Target, an N-acetyltransferase from Corynebacterium: MTMLIRLALASDAPALARIRNWAAEESTALFDNTPVTVANRTRWLAEEPVVFVADVDGEVIGYASYGPFRVLTGYRHTVENSVYVLPGNQGAGIGTGLLQTLIAHAEANPDVHRMVVWIESTNEASLALHRRHGFEEKGRLTEVGYKCGRWLDVTILERAC

Starting minibinder: MERRRYRFRDGDDVYELILVRTGEAYWFLAIKRIRGDEARLVLTAAVREDENGKLRAFQIRRY

This is the structural model for those sequences.
């Protein structure tokens, strides 16, 4: 297995759409069940977001990104991150590579002061991954999400950059 | 996951390089320039390591 973690290119838009739509339709990793088109992800990439892809043997099977935590200008130095890896590839190495690389980018970026993540509270793998990378739990929001026929808690973690 | 950090000075500038292993043959590189109390990201790249340990940068982005 040859894994390359790299910044996303415009040509990655189909893979980014596929992965996000899996997260939206088949998991609790994303509290949005509305799919996106390839054109939607192309427009997103044109805004030059911070997005890393995991290219495994020539196939993009995961991504991590960070962007604004909130829109008000006082939050401009805080980012929030997401990490997604397709089923069958959710070993510790791919998610670890994506998150580690995303954090390295954030640490080198002087505009970023803190990184926050919102994780559905039963997602033990994601919680463990983030804790291993210096995130600390700061709170739990009770039943703020509804998906897959059930109410979902969100655990909030953060780290310095 | 293996991570290396290097610093070097060029005049009034200090450069910090962060190199993070992202796979068996790959790294991610970020370079920050520090000048006085200002810092900015100046370069990122993917890096391939060959069988002799030689590193080659590709997908270079300048900021």
């Amino acid at each position: 297995m040859t894994m390359l973690i790299r910044l996303a290119l415009a040509s990655d838009a189909p893979a980014l759409a596929r992965i996000r739509n899996w997260a939206a339709e088949e998991s609790t990793a994303l509290f949005d069940n509305t799919p996106v088109t390839v054109a939607n992800r192309t427009r997103w990439l044109a805004e030059e977001p911070v997005v890393f892809v995991a290219d495994v043997d020539g196939e993009v099977i995961g991504y991590a990104s960070y962007g604004p935590f909130r829109v008000l200008t006082g939050y401009r130095h805080t980012v929030e991150n997401s990490v997604y890896v397709l089923p069958g590839n959710q070993g510790a190495g791919i998610g670890t590579g994506l998150l580690q690389t995303l954090i390295a980018h954030a640490e080198a970026n002087p505009d970023v002061h803190r990184m926050v993540v919102w994780i559905e509270s039963t997602n033990e793998a994601s919680l463990a991954l983030h804790r291993r990378h210096g995130f600390e739990e700061k709170g739990r929001l009770t039943e703020v999400g509804y998906k897959c026929g059930r109410w979902l808690d969100v655990t909030i973690l953060e780290r310095a950059c | 996951m293996e991570r290396r950090r290097y610093r070097f000075r060029d005049g009034d500038d200090v450069y910090e390089l962060i190199l993070v292993r992202t796979g068996e043959a790959y790294w991610f590189l970020a370079i920050k320039r520090i000048r006085g109390d200002e810092a900015r990201l100046v370069l990122t790249a993917a890096v391939r390591e060959d069988e002799n340990g030689k590193l080659r940068a590709f997908q270079i982005r300048r900021y």

All structures and all effects on binding described here were computed, and none was measured.

## Candidate 1

Mutating binder alanine 46 to serine left predicted binding essentially unchanged, and the starting design remained the parent sequence. Alanine had grazed the target's Leu4 and Arg6, and serine only grazed Ile5 and Arg6. Both were probably too short to engage this strand.

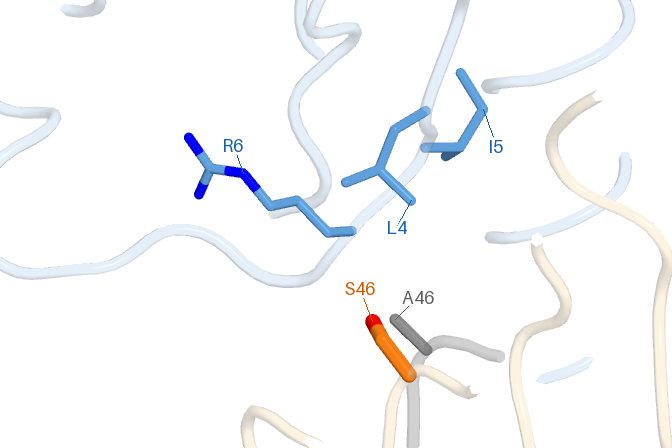
Alanine 46 to serine beside target Leu4, Ile5 and Arg6, with the old side chain gray, the new one orange and target residues blue. These views use one predicted model apiece and draw its polar contacts as dashes; some don't hold up in repeat predictions, and the text doesn't count them.

## Candidate 2

Alanine 39 to isoleucine, arginine 40 to lysine and tyrosine 63 to phenylalanine together gave a poorer predicted binder, which was dropped. Ala39 had rested against target Pro110, Arg40 had brushed it, and Tyr63 had lain just within reach of target Leu7 and His105. The variant could not be placed reliably, leaving the cause unclear.

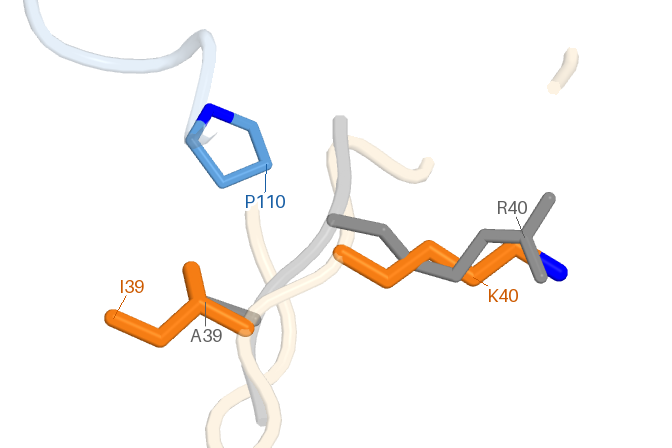
Alanine 39 to isoleucine and arginine 40 to lysine near target Pro110.

## Candidate 3

With phenylalanine 28 changed to tyrosine, the design was a far poorer predicted binder and was discarded. Phe28 had nestled among target Phe52, Thr101, Ala104 and His105, whereas the variant had no dependable binding mode. Tyrosine adds only a hydroxyl, so this site may have lacked room or a hydrogen-bonding partner for it.

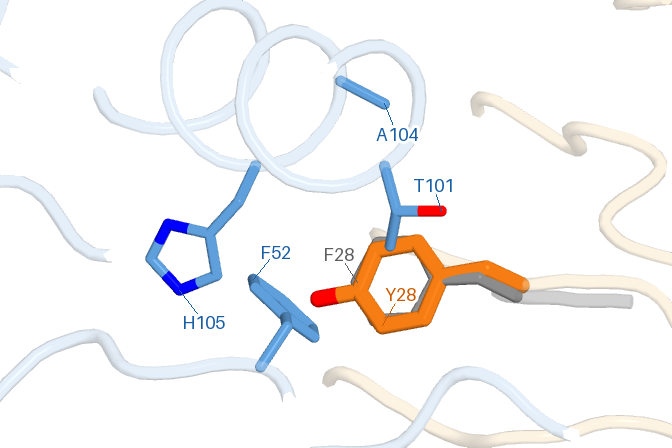
Phenylalanine 28 to tyrosine among target Phe52, Thr101, Ala104 and His105.

## Candidate 4

Threonine 44 to valine produced a better predicted binder, which became the parent sequence. Threonine had only skimmed target Leu7 and His105, but valine packed against His105. The two are nearly the same shape, suggesting that a methyl suited this surface better than a hydroxyl. Binder Arg61 also gained a hydrogen bond to the backbone of target Pro49, while binder Gln59 lost contact with Arg6.

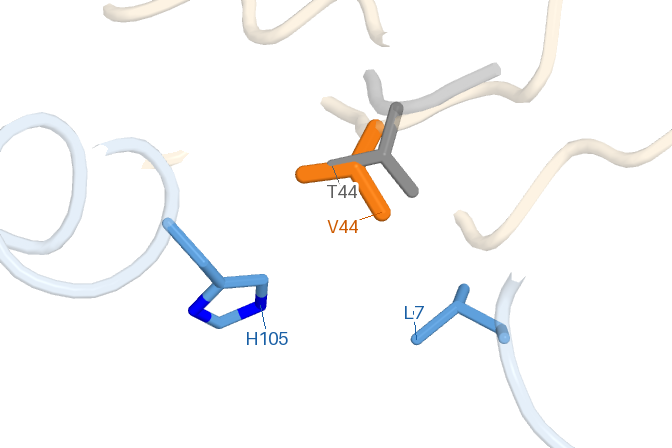
Threonine 44 to valine beside target Leu7 and His105.

## Candidate 5

Changing alanine 39 to serine yielded neither a better nor a poorer predicted binder, so the parent sequence stayed. Alanine's packing against target Pro110 faded to a light touch, which apparently cost little.

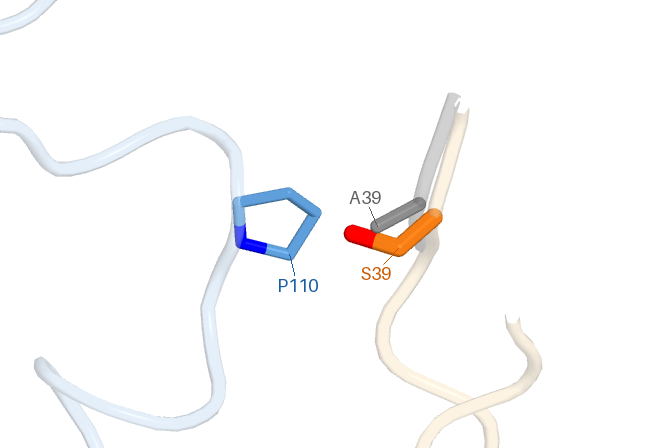
Alanine 39 to serine next to target Pro110.

## Candidate 6

This candidate combined glycine 23 to glutamate, phenylalanine 28 to tyrosine and arginine 61 to alanine. It was a much poorer predicted binder and was set aside. Gly23 had brushed target Met3, Phe28 had sat against Phe52 and the neighboring helix, and Arg61 had touched Leu7 and bonded to Pro49's backbone. No trustworthy complex emerged. Tyr28 had been damaging alone, so the other mutations could not be judged.

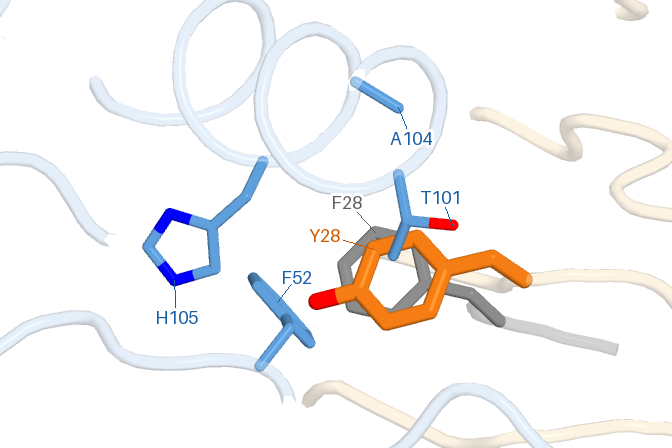
Phenylalanine 28 to tyrosine with target Phe52, Thr101, Ala104 and His105.

## Candidate 7

Leucine 41 to isoleucine made for a far poorer predicted binder and was not kept. Leucine had packed against target Ala108 and Asn109, where a helix gives way to a loop, and the variant's placement was uncertain. Isoleucine is equally large and hydrophobic but branches closer to the backbone, so shape probably mattered here.

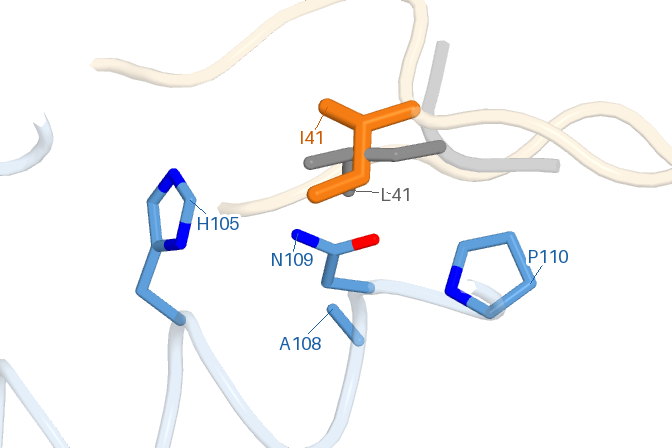
Leucine 41 to isoleucine near target His105, Ala108, Asn109 and Pro110.

## Candidate 8

Glycine 23 to serine, paired with alanine 46 to phenylalanine, gave a better predicted binder and the next parent sequence. Where glycine had hardly reached target Met3, serine packed against it and hydrogen-bonded to its backbone. Ala46 had merely grazed Arg6, but the phenyl ring spread across target Ile5, Arg6, Leu7, Phe52 and Thr101, plausibly covering a largely hydrophobic patch left open by small side chains. Either mutation, or both, could have driven the gain.

Elsewhere, binder Ile18 and Lys32 picked up contacts with target Glu107 and Pro110 respectively, and Arg61 lost its bond to Pro49.

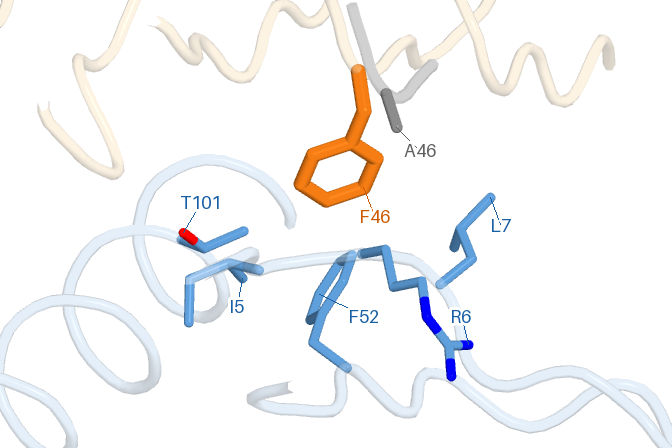
Alanine 46 to phenylalanine against target Ile5, Arg6, Leu7, Phe52 and Thr101.

## Candidate 9

Leucine 41 to phenylalanine and phenylalanine 46 to leucine resulted in a much poorer predicted binder, and neither was retained. Phe41 extended its position's contacts from target Ala108 to His105, Asn109 and Pro110. Leu46 reached only Leu4 and Arg6, giving up Ile5, Leu7, Phe52 and Thr101. That retreat may explain the decline, although a poor fit at position 41 could also have contributed.

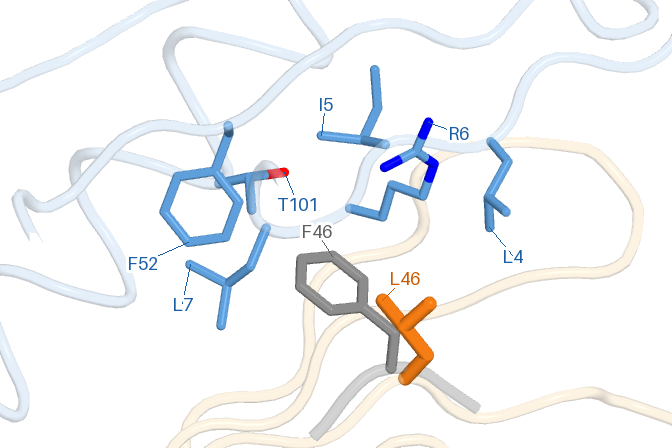
Phenylalanine 46 to leucine with target Leu4, Ile5, Arg6, Leu7, Phe52 and Thr101.

## Candidate 10

The mutations were lysine 32 to glutamine, leucine 41 to tyrosine and arginine 61 to histidine. The result, a far poorer predicted binder, was dropped. The original residues had leaned on target Pro110, Ala108 and Leu7 respectively, and the new ones could not be positioned with confidence. Position 41 was a suspect, given its earlier sensitivity, but was not isolated.

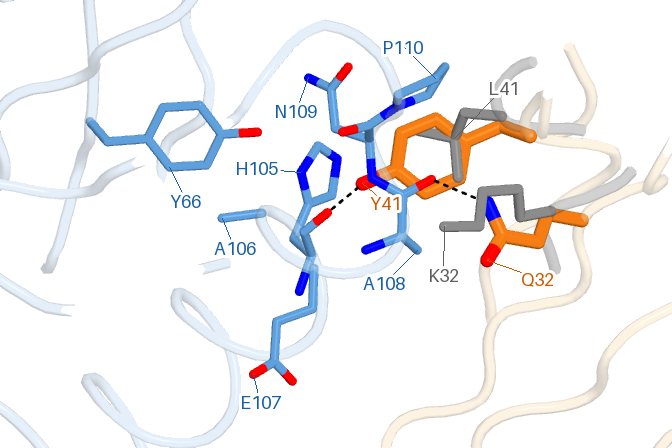
Leucine 41 to tyrosine and lysine 32 to glutamine near target residues His105 through Pro110.

## Candidate 11

After methionine 1 to phenylalanine and tyrosine 26 to phenylalanine, the design was an equally good predicted binder, and the parent sequence was kept. Position 1 still met target Gln100 and position 26 still met Leu4, though binder Ser23 no longer packed against Met3. Tyr26's hydroxyl seemed dispensable.

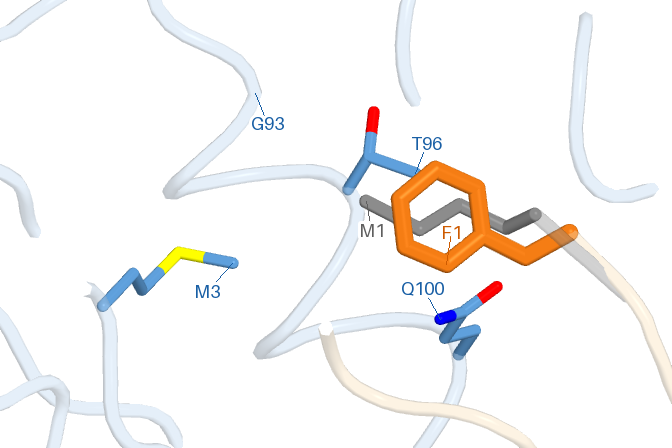
Methionine 1 to phenylalanine near target Met3, Gly93, Thr96 and Gln100.

## Candidate 12

Phenylalanine 46 to aspartate left a far poorer predicted binder, which went no further. Aspartate kept target Arg6 and Leu7 and added a hydrogen bond to Leu7's backbone, but lost Ile5, Phe52 and Thr101. Binder Val20 and Arg21 also let go of target Gln100 as nearby contacts shifted. A short, charged side chain was apparently no substitute for a ring on this mostly nonpolar surface.

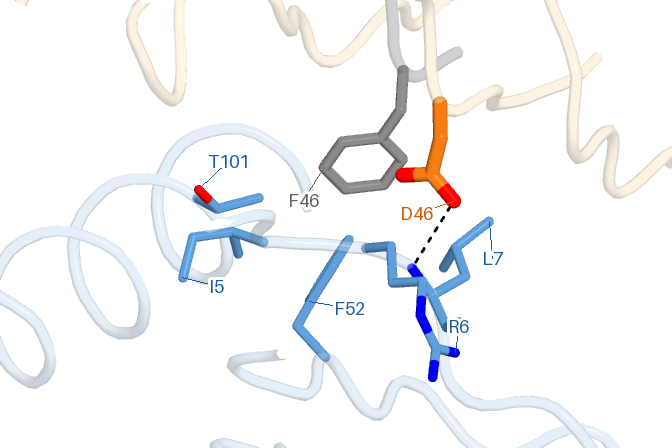
Phenylalanine 46 to aspartate with target Ile5, Arg6, Leu7, Phe52 and Thr101.

## Candidate 13

A candidate carrying arginine 40 to alanine and leucine 41 to asparagine was a poorer predicted binder and was not pursued. Position 40 brushed target Pro110 both before and after. Leu41's packing against Ala108, however, dwindled to glancing contacts with Ala108, Asn109 and Pro110, making the polar asparagine the likelier cause. Binder Lys32 gained a hydrogen bond to target Glu107's backbone, while Arg21 lost its bond to Gln100.

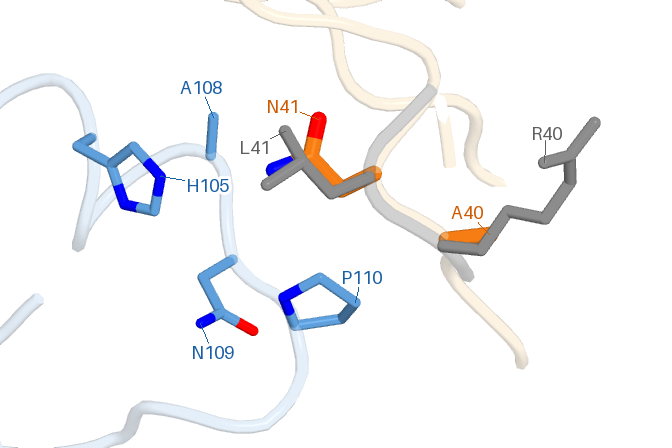
Leucine 41 to asparagine and arginine 40 to alanine near target His105, Ala108, Asn109 and Pro110.

## Candidate 14

Threonine 22 to leucine, phenylalanine 46 to aspartate and glutamine 59 to methionine added up to a much poorer predicted binder, and all were discarded. Thr22 had touched target Ile5, Phe46 had covered the patch around Phe52, and Gln59 had made a hydrogen bond to Leu7's backbone that methionine's side chain cannot. The new arrangement was unresolved, but Asp46 alone could have accounted for the loss.

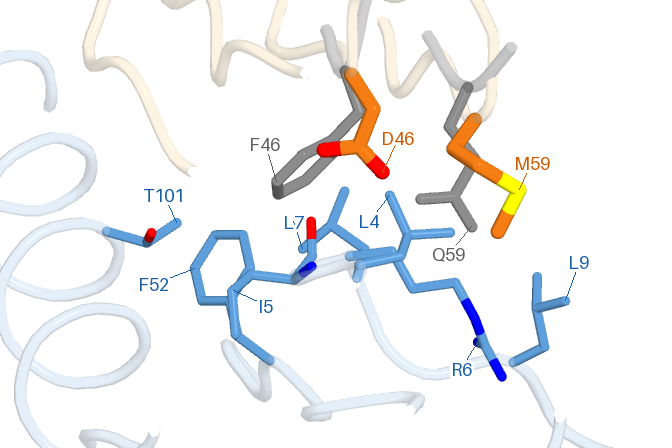
Phenylalanine 46 to aspartate and glutamine 59 to methionine near target Ile5, Arg6, Leu7, Leu9 and Phe52.

## Candidate 15

Here valine 20 went to glutamate, valine 44 to threonine and glutamate 49 to arginine. This far poorer predicted binder was not adopted. Val20 had packed against target Gln100, Val44 had lightly touched His105, and Glu49 had made no lasting contact. With no credible complex, the explanation was tentative: a charge at position 20 and the reversal of the helpful mutation at 44 may both have hurt.

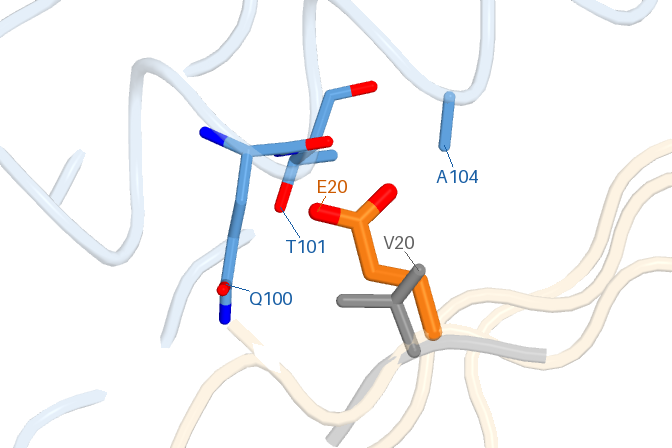
Valine 20 to glutamate, overlaid on the parent sequence's pose, near target Gln100, Thr101 and Ala104.

## Candidate 16

Valine 47 to leucine, leucine 55 to phenylalanine and isoleucine 60 to lysine jointly made a better predicted binder, which took over as the parent sequence. None of these positions consistently touched the target before or after. Binder Leu41 gained packing against target His105, hinting at an indirect adjustment, but the contacts did not otherwise explain the improvement.

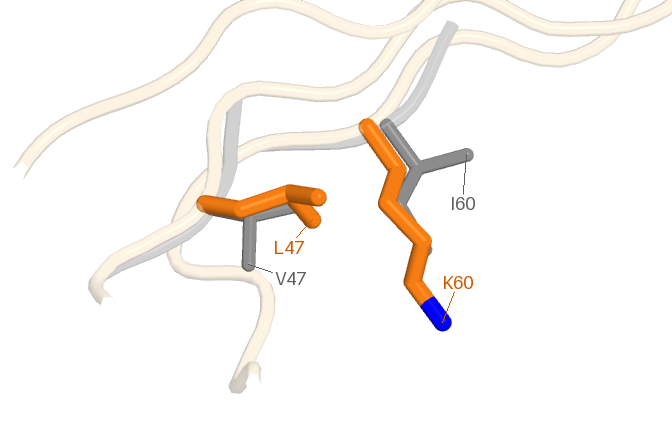
Isoleucine 60 to lysine and valine 47 to leucine, with no target residue close enough to draw.

## Candidate 17

Alanine 25 to proline, glutamate 38 to aspartate and arginine 48 to glutamate gave a comparable predicted binder, and the parent sequence stood. Neither the old nor the new residues made sustained contact with the target, consistent with the lack of effect.

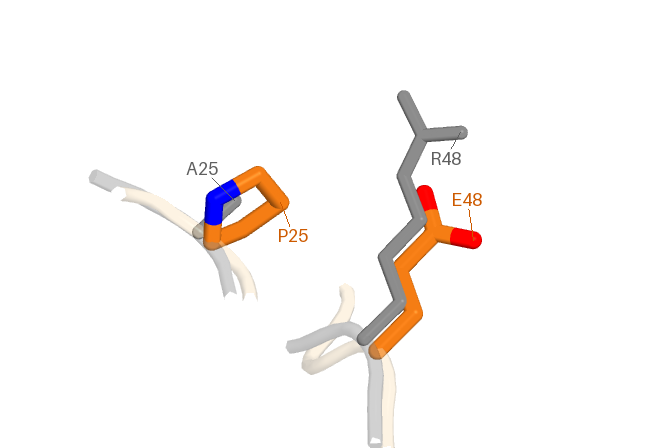
Alanine 25 to proline and arginine 48 to glutamate, with no target residue near enough to show.

## The resulting design

The best design overall was candidate 16: MERRRYRFRDGDDVYELILVRTSEAYWFLAIKRIRGDEARLVLVAFLREDENGKFRAFQKRRY

It carried Ser23, Val44, Phe46, Leu47, Phe55 and Lys60, and was a far better predicted binder than the starting design, with a confidently modelled interface.

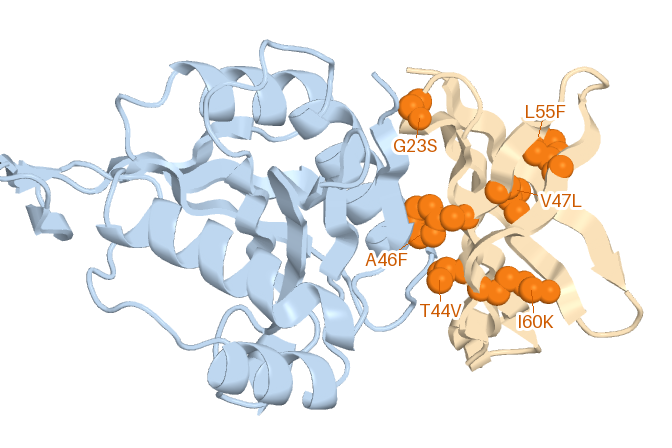
The whole final complex, with the target pale blue, the binder pale orange and side chains that differ from the start as orange spheres.

## What the target wanted

The predictions favored phenylalanine at binder positions 28 and 46, covering the surface formed by the target's Ile5 to Leu7, Phe52 and the helix face from Thr101 to His105. They also favored leucine at 41, against target His105, Ala108 and Asn109, and valine over threonine at 44, beside Leu7 and His105.

Polar contacts bordered this core, though none was tested alone. Binder Arg3 and Arg5 formed salt bridges with target Glu107, Ser23 and Gln59 bonded to the backbones of target Met3 and Leu7, and Tyr63 bonded to His105. Positions 1 and 26 tolerated phenylalanine, and 39 tolerated serine.

The clearest things to avoid, according to the predictions, were tyrosine at 28, isoleucine at 41 and aspartate at 46. Every other replacement of Leu41 or Phe46 also fared poorly, though always alongside other mutations.